# Mutations in a minibinder against ribosomal protein uS19

The target was small ribosomal subunit protein uS19 from Coxiella burnetii.

Target sequence: MPRSTNKGPFVDHHLMKKVDQAQKEGSKRPIKTWSRRSMVVPEMVGLTIAIHNGRQHVPVYISENMVGHKLGEFAITRTFRAHSGDRKAKKEGEK

Starting binder: SEEDDAVSASIKAQLRRLRRRFRRLMRLYYAMGGTSPELRRRAFRLIRRYRELVERQRREKEAAAAQ

This is the structural model for those sequences.
């Protein structure tokens, strides 16, 4: 299919090559990618992937429970805020 | 019983096996041009099984902690 009609396990092959190389070298360097559509796959676990959010690459450490999700889910779109009071920092860990 | 310990060890072994199989599958998928719908479907099934095992492992740890 020419479009994204099948949203299954798409993984950008350039990203996969970088992942494979990093695993071979034991590299801990963040892997930069613009492919927010790529699915987190088991080979990525333990790596740090810097995912572009429209403004910058956000480094994200990949854990096992992230497998099957899209990378873009972990690089929250940056929004400017003037402290309108509708959003708080996630560091508080509100339950 | 022995089943509880065997299940935990089995899940870890299955996760390692699925990771290796997925790596092999993705290498084949790339080698064939990265467009094979059959290989893509197989990769999706492996990911689903991987997530299912991770979830099962989490649930079993919760159950054990509740006892």
């Amino acid at each position: 299919m020419p479009r994204s009609t099948n949203k299954g396990p798409f993984v950008d092959h350039h990203l996969m090559k970088k992942v494979d190389q990093a695993q071979k070298e034991g590299s801990k360097r963040p892997i930069k990618t613009w492919s927010r559509r790529s699915m987190v796959v088991p080979e990525m676990v333990g790596l740090t992937i810097a995912i572009h959010n429209g403004r910058q690459h956000v480094p994200v450490y990949i854990s096992e429970n992230m497998v099957g999700h899209k990378l873009g889910e972990f690089a929250i779109t940056r929004t400017f805020r003037a402290h309108s009071g509708d959003r708080k920092a996630k560091k508080e860990g509100e339950k | 019983s022995e089943e509880d310990d065997a299940v935990s060890a089995s899940i870890k072994a299955q996760l390692r096996r699925l990771r290796r199989r997925f790596r092999r599958l993705m290498r084949l998928y790339y080698a064939m041009g990265g467009t094979s719908p059959e290989l893509r479907r197989r990769a999706f099934r492996l990911i689903r099984r991987y997530r299912e095992l991770v979830e099962r492992q989490r649930r079993e740890k919760e159950a054990a902690a509740a006892q």

All structures and binding changes were computed by a model, not measured.

## Glu for Arg40, Leu for Ile47, Lys for Gln57

The first candidate put glutamate in place of the binder's Arg40, leucine in place of Ile47 and lysine in place of Gln57, all on helix 2. Arg40 had touched target Asn6 and Pro9; Ile47 had touched target Met39, Val41, Pro42 and Val67; Gln57 had no steady partner.

Predicted affinity showed a large gain, and this candidate became the incumbent, the design to beat. Glu40 met target Lys7 and Phe10, Leu47 met target Pro9, Val41 and Pro42, and Lys57 formed a salt bridge with target Glu64. Better charge matching plausibly helped, although no mutation was isolated.

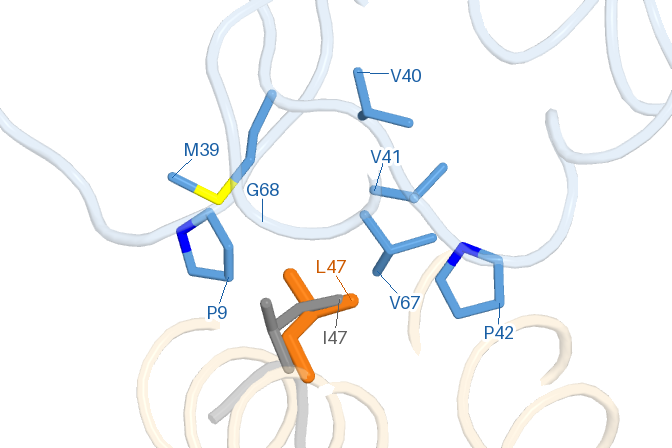
Leucine (orange) in place of Ile47 (gray), with target residues including Pro9, Val41 and Pro42 in blue. Dashes in these pictures mark polar contacts in a single prediction; the text follows the consensus of the predictions, so the two can differ.

## Asp for Glu40

Aspartate in place of Glu40 shortened the side chain beside target Lys7 and Phe10. The binder was predicted to roughly match the incumbent, so glutamate stayed. Asp40 touched target Lys7 and Gly8, hydrogen-bonding to the latter's backbone. Either acid seemed to suit the nearby positive charge.

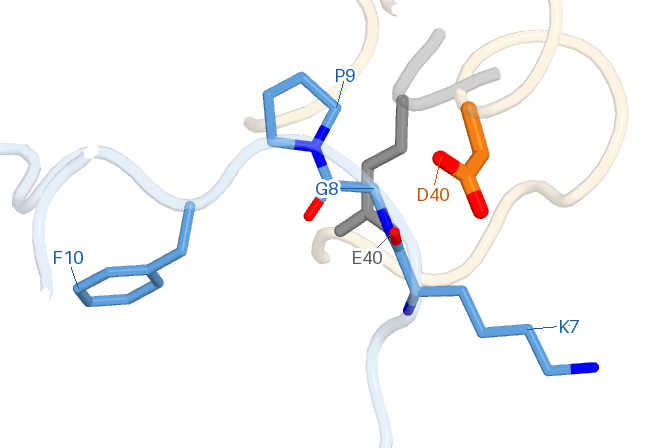
Aspartate in place of Glu40, beside target Lys7, Gly8 and Phe10.

## Ala for Arg51

Alanine in place of Arg51 trimmed a helix 2 residue lying against target Val67 and Gly68. Modelled affinity slipped. Ala51 made no steady contact, probably because a methyl group could not reach that loop.

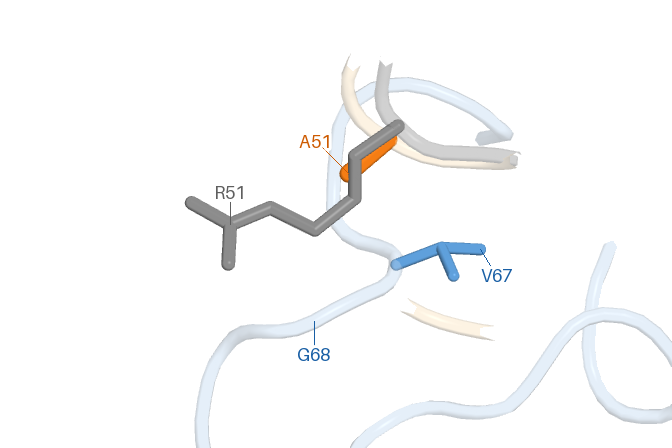
Alanine in place of Arg51, near target Val67 and Gly68.

## Arg for Glu40, Asn for Val54

Arginine went in place of Glu40, which touched target Lys7 and Phe10, and asparagine in place of Val54, which touched target Glu64 and Asn65. The prediction was strongly unfavorable, with no reliable bound structure. Charge repulsion at position 40 or lost nonpolar contact at 54 could have contributed.

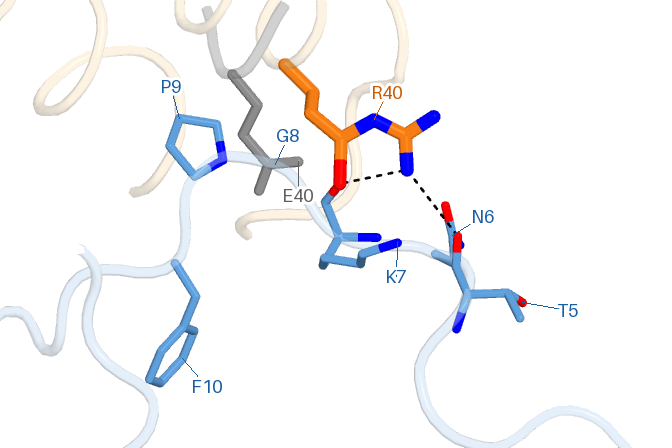
Arginine in place of Glu40, alongside target Thr5 through Phe10.

## Phe for Leu15, Gln for Tyr30, Met for Arg51

This candidate carried phenylalanine in place of Leu15, glutamine in place of Tyr30 and methionine in place of Arg51. Leu15 had grazed target Glu64, and Arg51 had met target Val67 and Gly68. Tyr30, on helix 1, had hydrogen-bonded to the target's Val11 backbone and touched its Asp12, His13 and Met16.

A large loss in predicted affinity followed, and the binder's placement was uncertain. Losing the tyrosine's contacts was one possible cause.

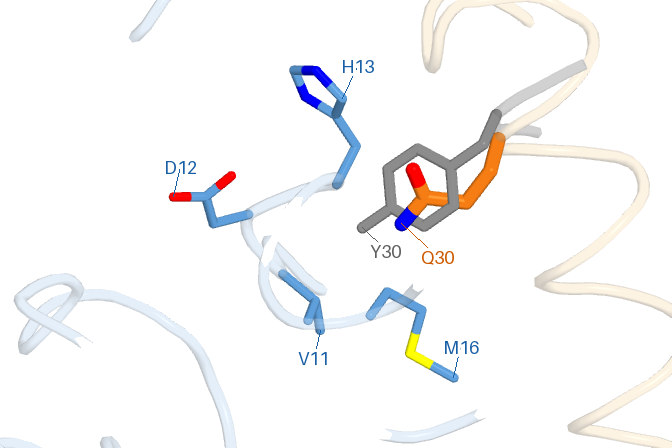
Glutamine in place of Tyr30, with target Val11, Asp12, His13 and Met16.

## Leu for Tyr29, Asn for Lys57

Leucine went in place of Tyr29, which rested on target Phe10, and asparagine in place of Lys57, the salt-bridge partner of target Glu64. The binder underperformed the incumbent in the model. Neither new residue held a contact, and binder Val54 lost target Asn65. Aromatic packing, charge pairing or both may have mattered.

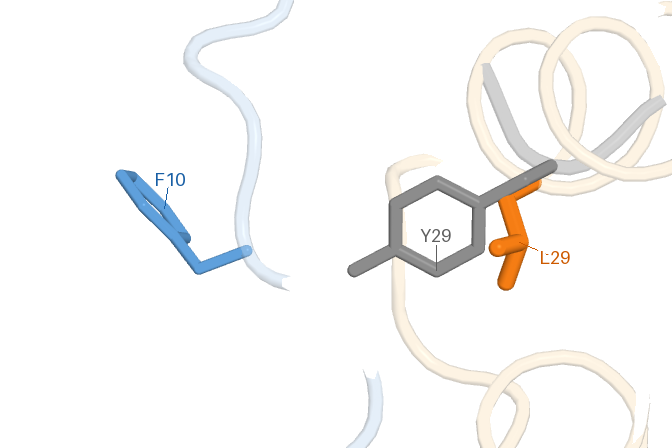
Leucine in place of Tyr29, near target Phe10.

## Glu for Arg27, Trp for Leu47

Glutamate in place of Arg27 came with tryptophan in place of Leu47. Arg27 had formed a salt bridge with target Asp20, and Leu47 had touched target Pro9, Val41 and Pro42. Computed affinity fell steeply, leaving no dependable pose. Like charges or an oversized ring could have been responsible.

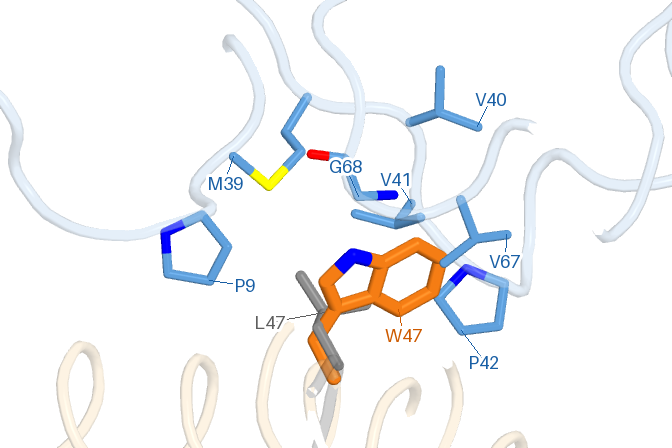
Tryptophan in place of Leu47, overlaid on the earlier pose near target Pro9, Val41 and Pro42.

## Val for Arg51, Leu for Val54

Valine in place of Arg51 and leucine in place of Val54 altered residues touching the target's Val67 and Gly68, and its Glu64 and Asn65, respectively. The computed verdict was strongly unfavorable. No trustworthy complex emerged; valine may have been too short, or leucine too bulky.

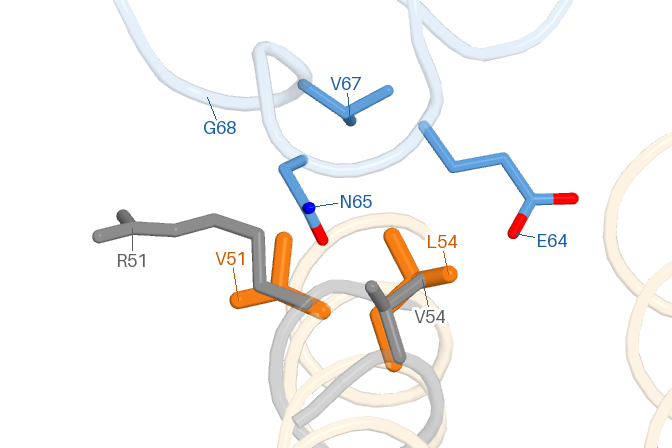
Valine in place of Arg51 and leucine in place of Val54, with target Glu64, Asn65, Val67 and Gly68.

## Phe for Glu40

Phenylalanine in place of Glu40 exchanged the acid beside target Lys7 and Phe10 for a ring. This gave a large predicted loss and an unresolved binding geometry. Since aspartate had been tolerated, the position apparently preferred negative charge, modest size or both.

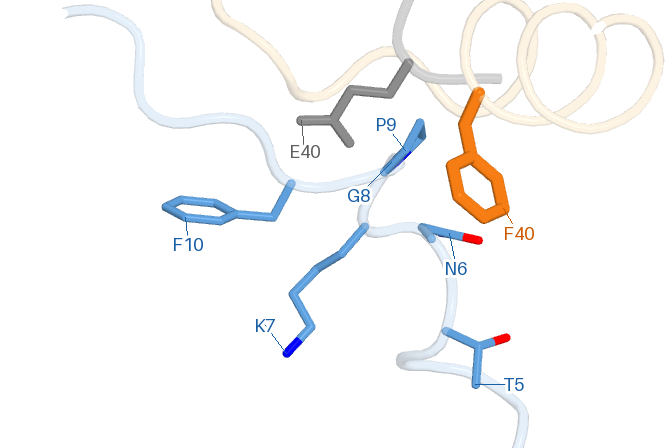
Phenylalanine in place of Glu40, alongside target Thr5 through Phe10.

## Lys for Leu15, Val for Met26, Met for Tyr29

Helix 1 received lysine in place of Leu15, valine in place of Met26 and methionine in place of Tyr29. Leu15 had brushed target Glu64, Met26 had touched target Phe10, Val11 and Met16, and Tyr29 had shared that phenylalanine.

The binder was predicted to trail the incumbent badly and could not be placed reliably. Disrupted packing around target Phe10 was a plausible cause.

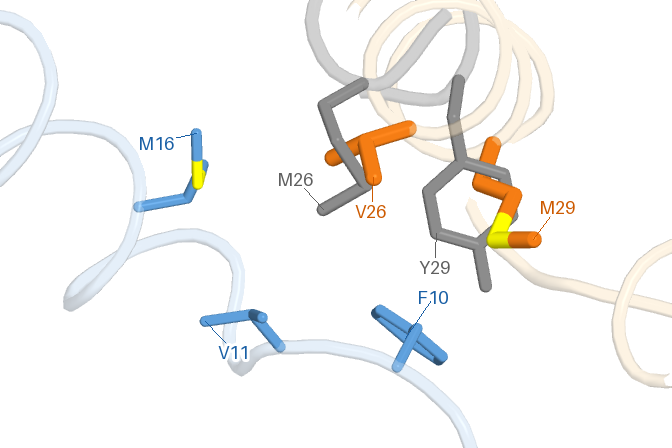
Valine in place of Met26 and methionine in place of Tyr29, with target Phe10, Val11 and Met16.

## Lys for Tyr50

Lysine went in place of Tyr50, whose ring reached from helix 2 to target Pro42 and Val67. Expected affinity dropped sharply, with no convincing docked arrangement. A flexible, charged side chain probably covered these nonpolar residues poorly.

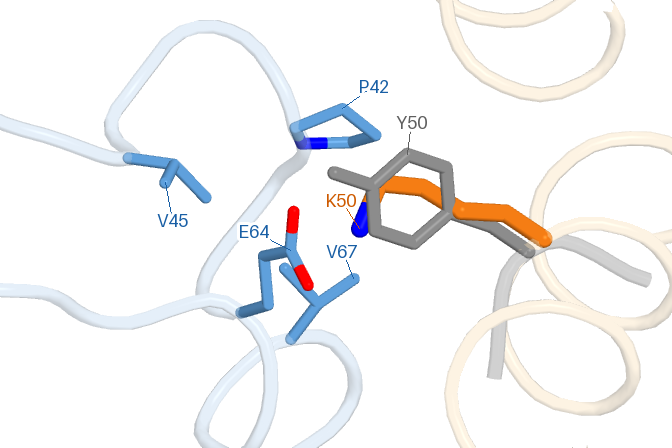
Lysine in place of Tyr50, overlaid on the earlier pose near target Pro42 and Val67.

## Val for Tyr30, Leu for Arg51, Lys for Arg58

This candidate combined valine in place of Tyr30, leucine in place of Arg51 and lysine in place of Arg58. Tyr30 had engaged target Val11, Asp12, His13 and Met16; Arg51 had touched target Val67 and Gly68; Arg58 had no steady partner.

The prediction was unfavorable. Val30 kept only target Met16, Leu51 retained both partners, and Lys58 found none. Binder Phe44 lost target Gly8, and binder Val54 lost target Glu64 and Asn65. The missing tyrosine ring and hydrogen bond offered a likely, though unisolated, explanation.

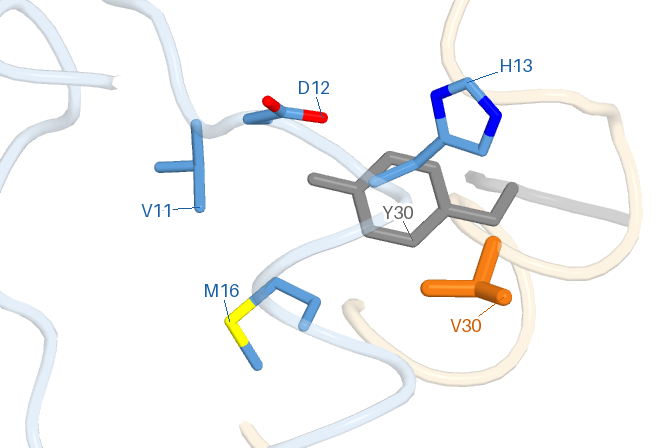
Valine in place of Tyr30, with target Val11, Asp12, His13 and Met16.

## Phe for Ala43

Phenylalanine in place of Ala43 enlarged a helix 2 residue touching target Phe10. The result was a loss in predicted affinity. Phe43 met target Pro9 instead. Binder Leu47 shifted from target Pro42 to Val67 and Gly68, while binder Phe22 and Arg51 lost target Val41 and Val67, respectively. The ring seemingly pushed the interface out of register.

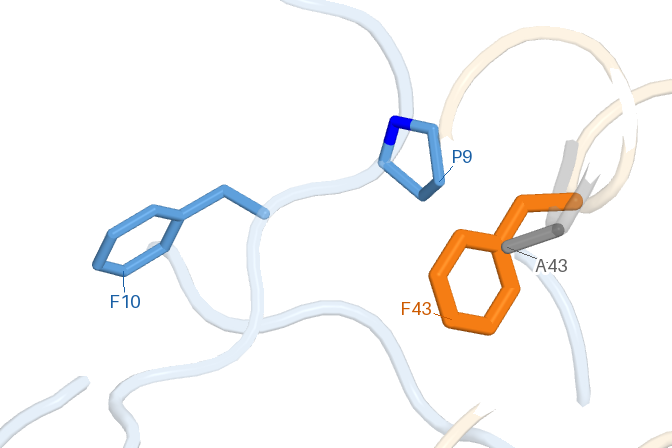
Phenylalanine in place of Ala43, beside target Pro9 and Phe10.

## Tyr for Ala43

Tyrosine in place of Ala43 changed the same contact with target Phe10. The modelled binder fell far behind the incumbent and had no well-defined pose. Both aromatic results suggested there was little room here.

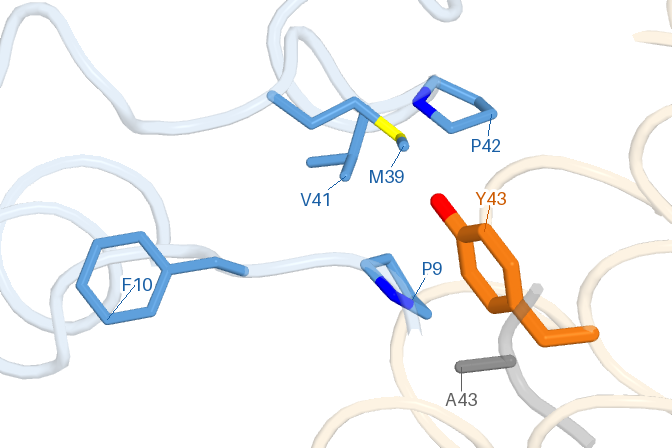
Tyrosine in place of Ala43, near target Pro9, Phe10 and Met39.

## Trp for Glu40, Ile for Phe44

Tryptophan went in place of Glu40, beside target Lys7 and Phe10, and isoleucine in place of Phe44, which lay on target Gly8 and Pro9. Predicted affinity plunged, and the contacts could not be assigned. This echoed phenylalanine at position 40, although isoleucine may have added to the cost.

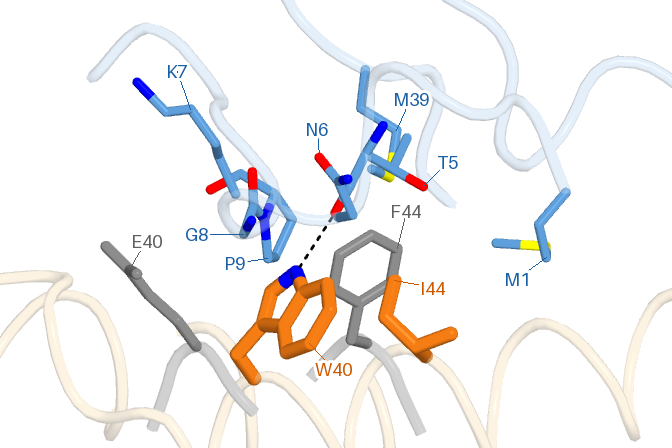
Tryptophan in place of Glu40 and isoleucine in place of Phe44, near target Lys7, Gly8 and Pro9.

## Met for Arg51

Methionine in place of Arg51, the residue against target Val67 and Gly68, was evaluated alone. The prediction was strongly favorable, and this candidate became the incumbent.

Met51 kept both partners. Binder Phe22 and Phe44 gained target Phe10, and binder Tyr29 gained target Pro9, while Phe44 left target Gly8 and binder Arg27 lost its salt bridge to target Asp20. A long, uncharged side chain probably suited the nonpolar loop better. Its earlier companions, Phe15 and Gln30, had apparently masked the benefit.

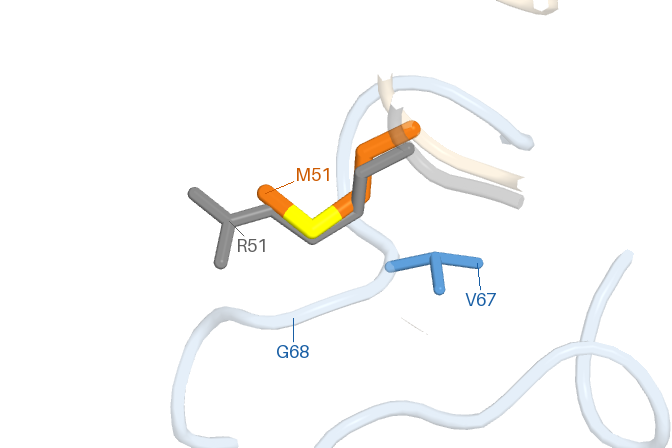
Methionine in place of Arg51, with target Val67 and Gly68.

## Asn for Phe44, Phe for Leu47

Asparagine went in place of Phe44, now touching target Phe10 and Met39, and phenylalanine in place of Leu47, touching target Val41 and Pro42. The pair brought a large predicted loss and no credible complex. Lost hydrophobic cover at position 44 or crowding at 47 could have explained it.

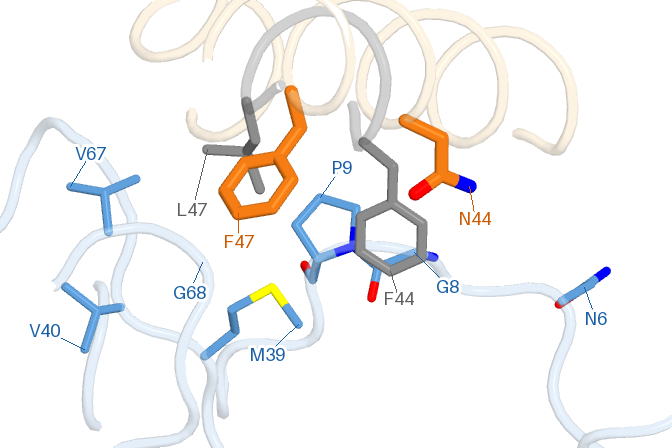
Asparagine in place of Phe44 and phenylalanine in place of Leu47, near target Pro9, Met39 and Val67.

## Leu for Ser8, Ile for Leu47

Leucine in place of Ser8 changed a helix 1 residue without a steady partner, while isoleucine in place of Leu47 restored the starting residue beside target Val41 and Pro42. The binder was predicted to outperform the incumbent, and both mutations were kept.

Ile47 reached target Met39 and Val67 as well, whereas Leu8 made no lasting contact. Isoleucine's branching may have fitted better, though leucine could also have stabilized helix 1.

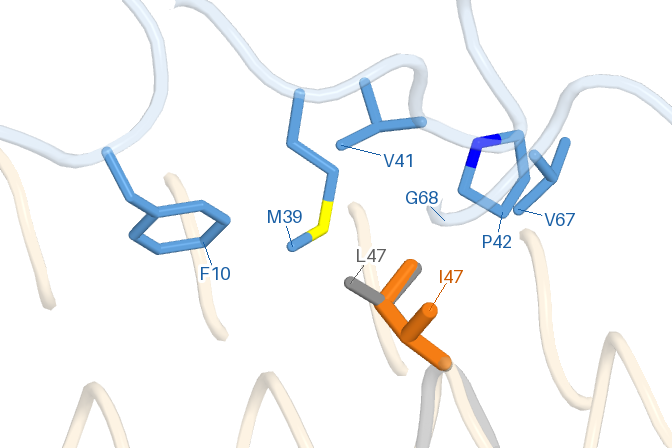
Isoleucine in place of Leu47, among target Met39, Val41, Pro42 and Val67.

## Ile for Met26, Tyr for Ile47

Isoleucine went in place of Met26, which touched target Phe10 and Val11, and tyrosine in place of Ile47, which touched target Met39, Val41, Pro42 and Val67. Computed affinity fell heavily, leaving the pose in doubt. Crowding at position 47 was again plausible, but every aromatic tried there had come with another mutation.

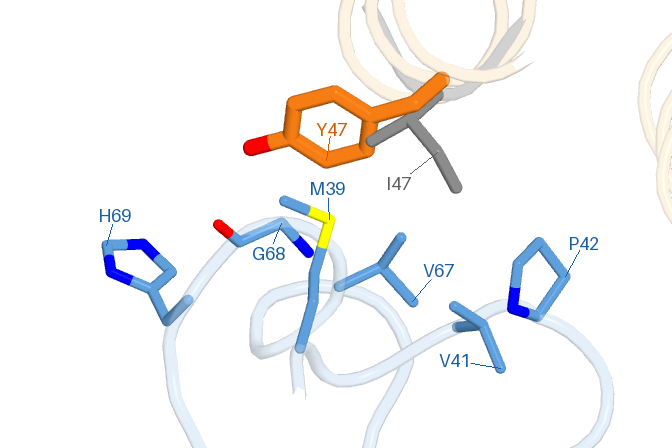
Tyrosine in place of Ile47, overlaid on the earlier pose among target Met39, Val41, Pro42 and Val67.

## What the predictions favored

The best design carried Leu8, Glu40, Met51 and Lys57, with Ile47 restored. It ranked far above the start in predicted binding, with a confidently modelled interface.

Final binder: SEEDDAVLASIKAQLRRLRRRFRRLMRLYYAMGGTSPELERRAFRLIRRYMELVERKRREKEAAAAQ

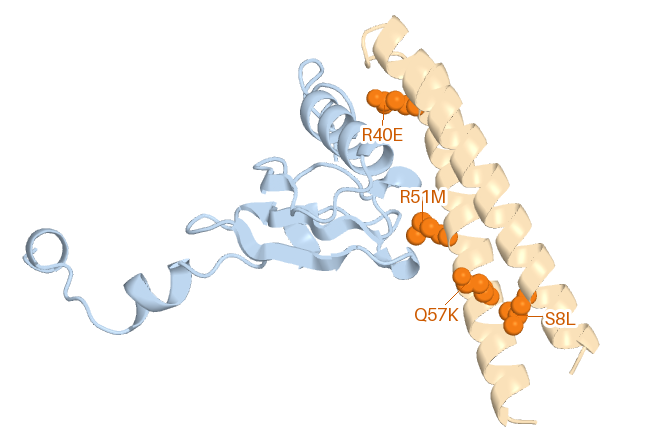
The final complex, with the target pale blue, the binder pale orange and side chains differing from the start as orange spheres.

The predictions favored a largely nonpolar face spanning both binder helices. Phe22, Met26, Tyr29, a small Ala43 and Phe44 surrounded target Phe10, while binder Tyr30 hydrogen-bonded to the target's Val11 backbone. The binder's branched Ile47, aromatic Tyr50 and long, uncharged Met51 together covered target Met39, Val41, Pro42, Val67 and Gly68. At the edges, the favored design had an acid at position 40, Val54 against target Glu64, and salt bridges from Lys57 to that glutamate and from Arg19 to target Glu43.

In the model, single mutations argued against aromatic rings at binder positions 40 and 43, lysine at 50 and alanine at 51. Combined mutations argued more tentatively against rings at 47 and against giving up Met26, Tyr29, Tyr30, Phe44, Val54 or Lys57.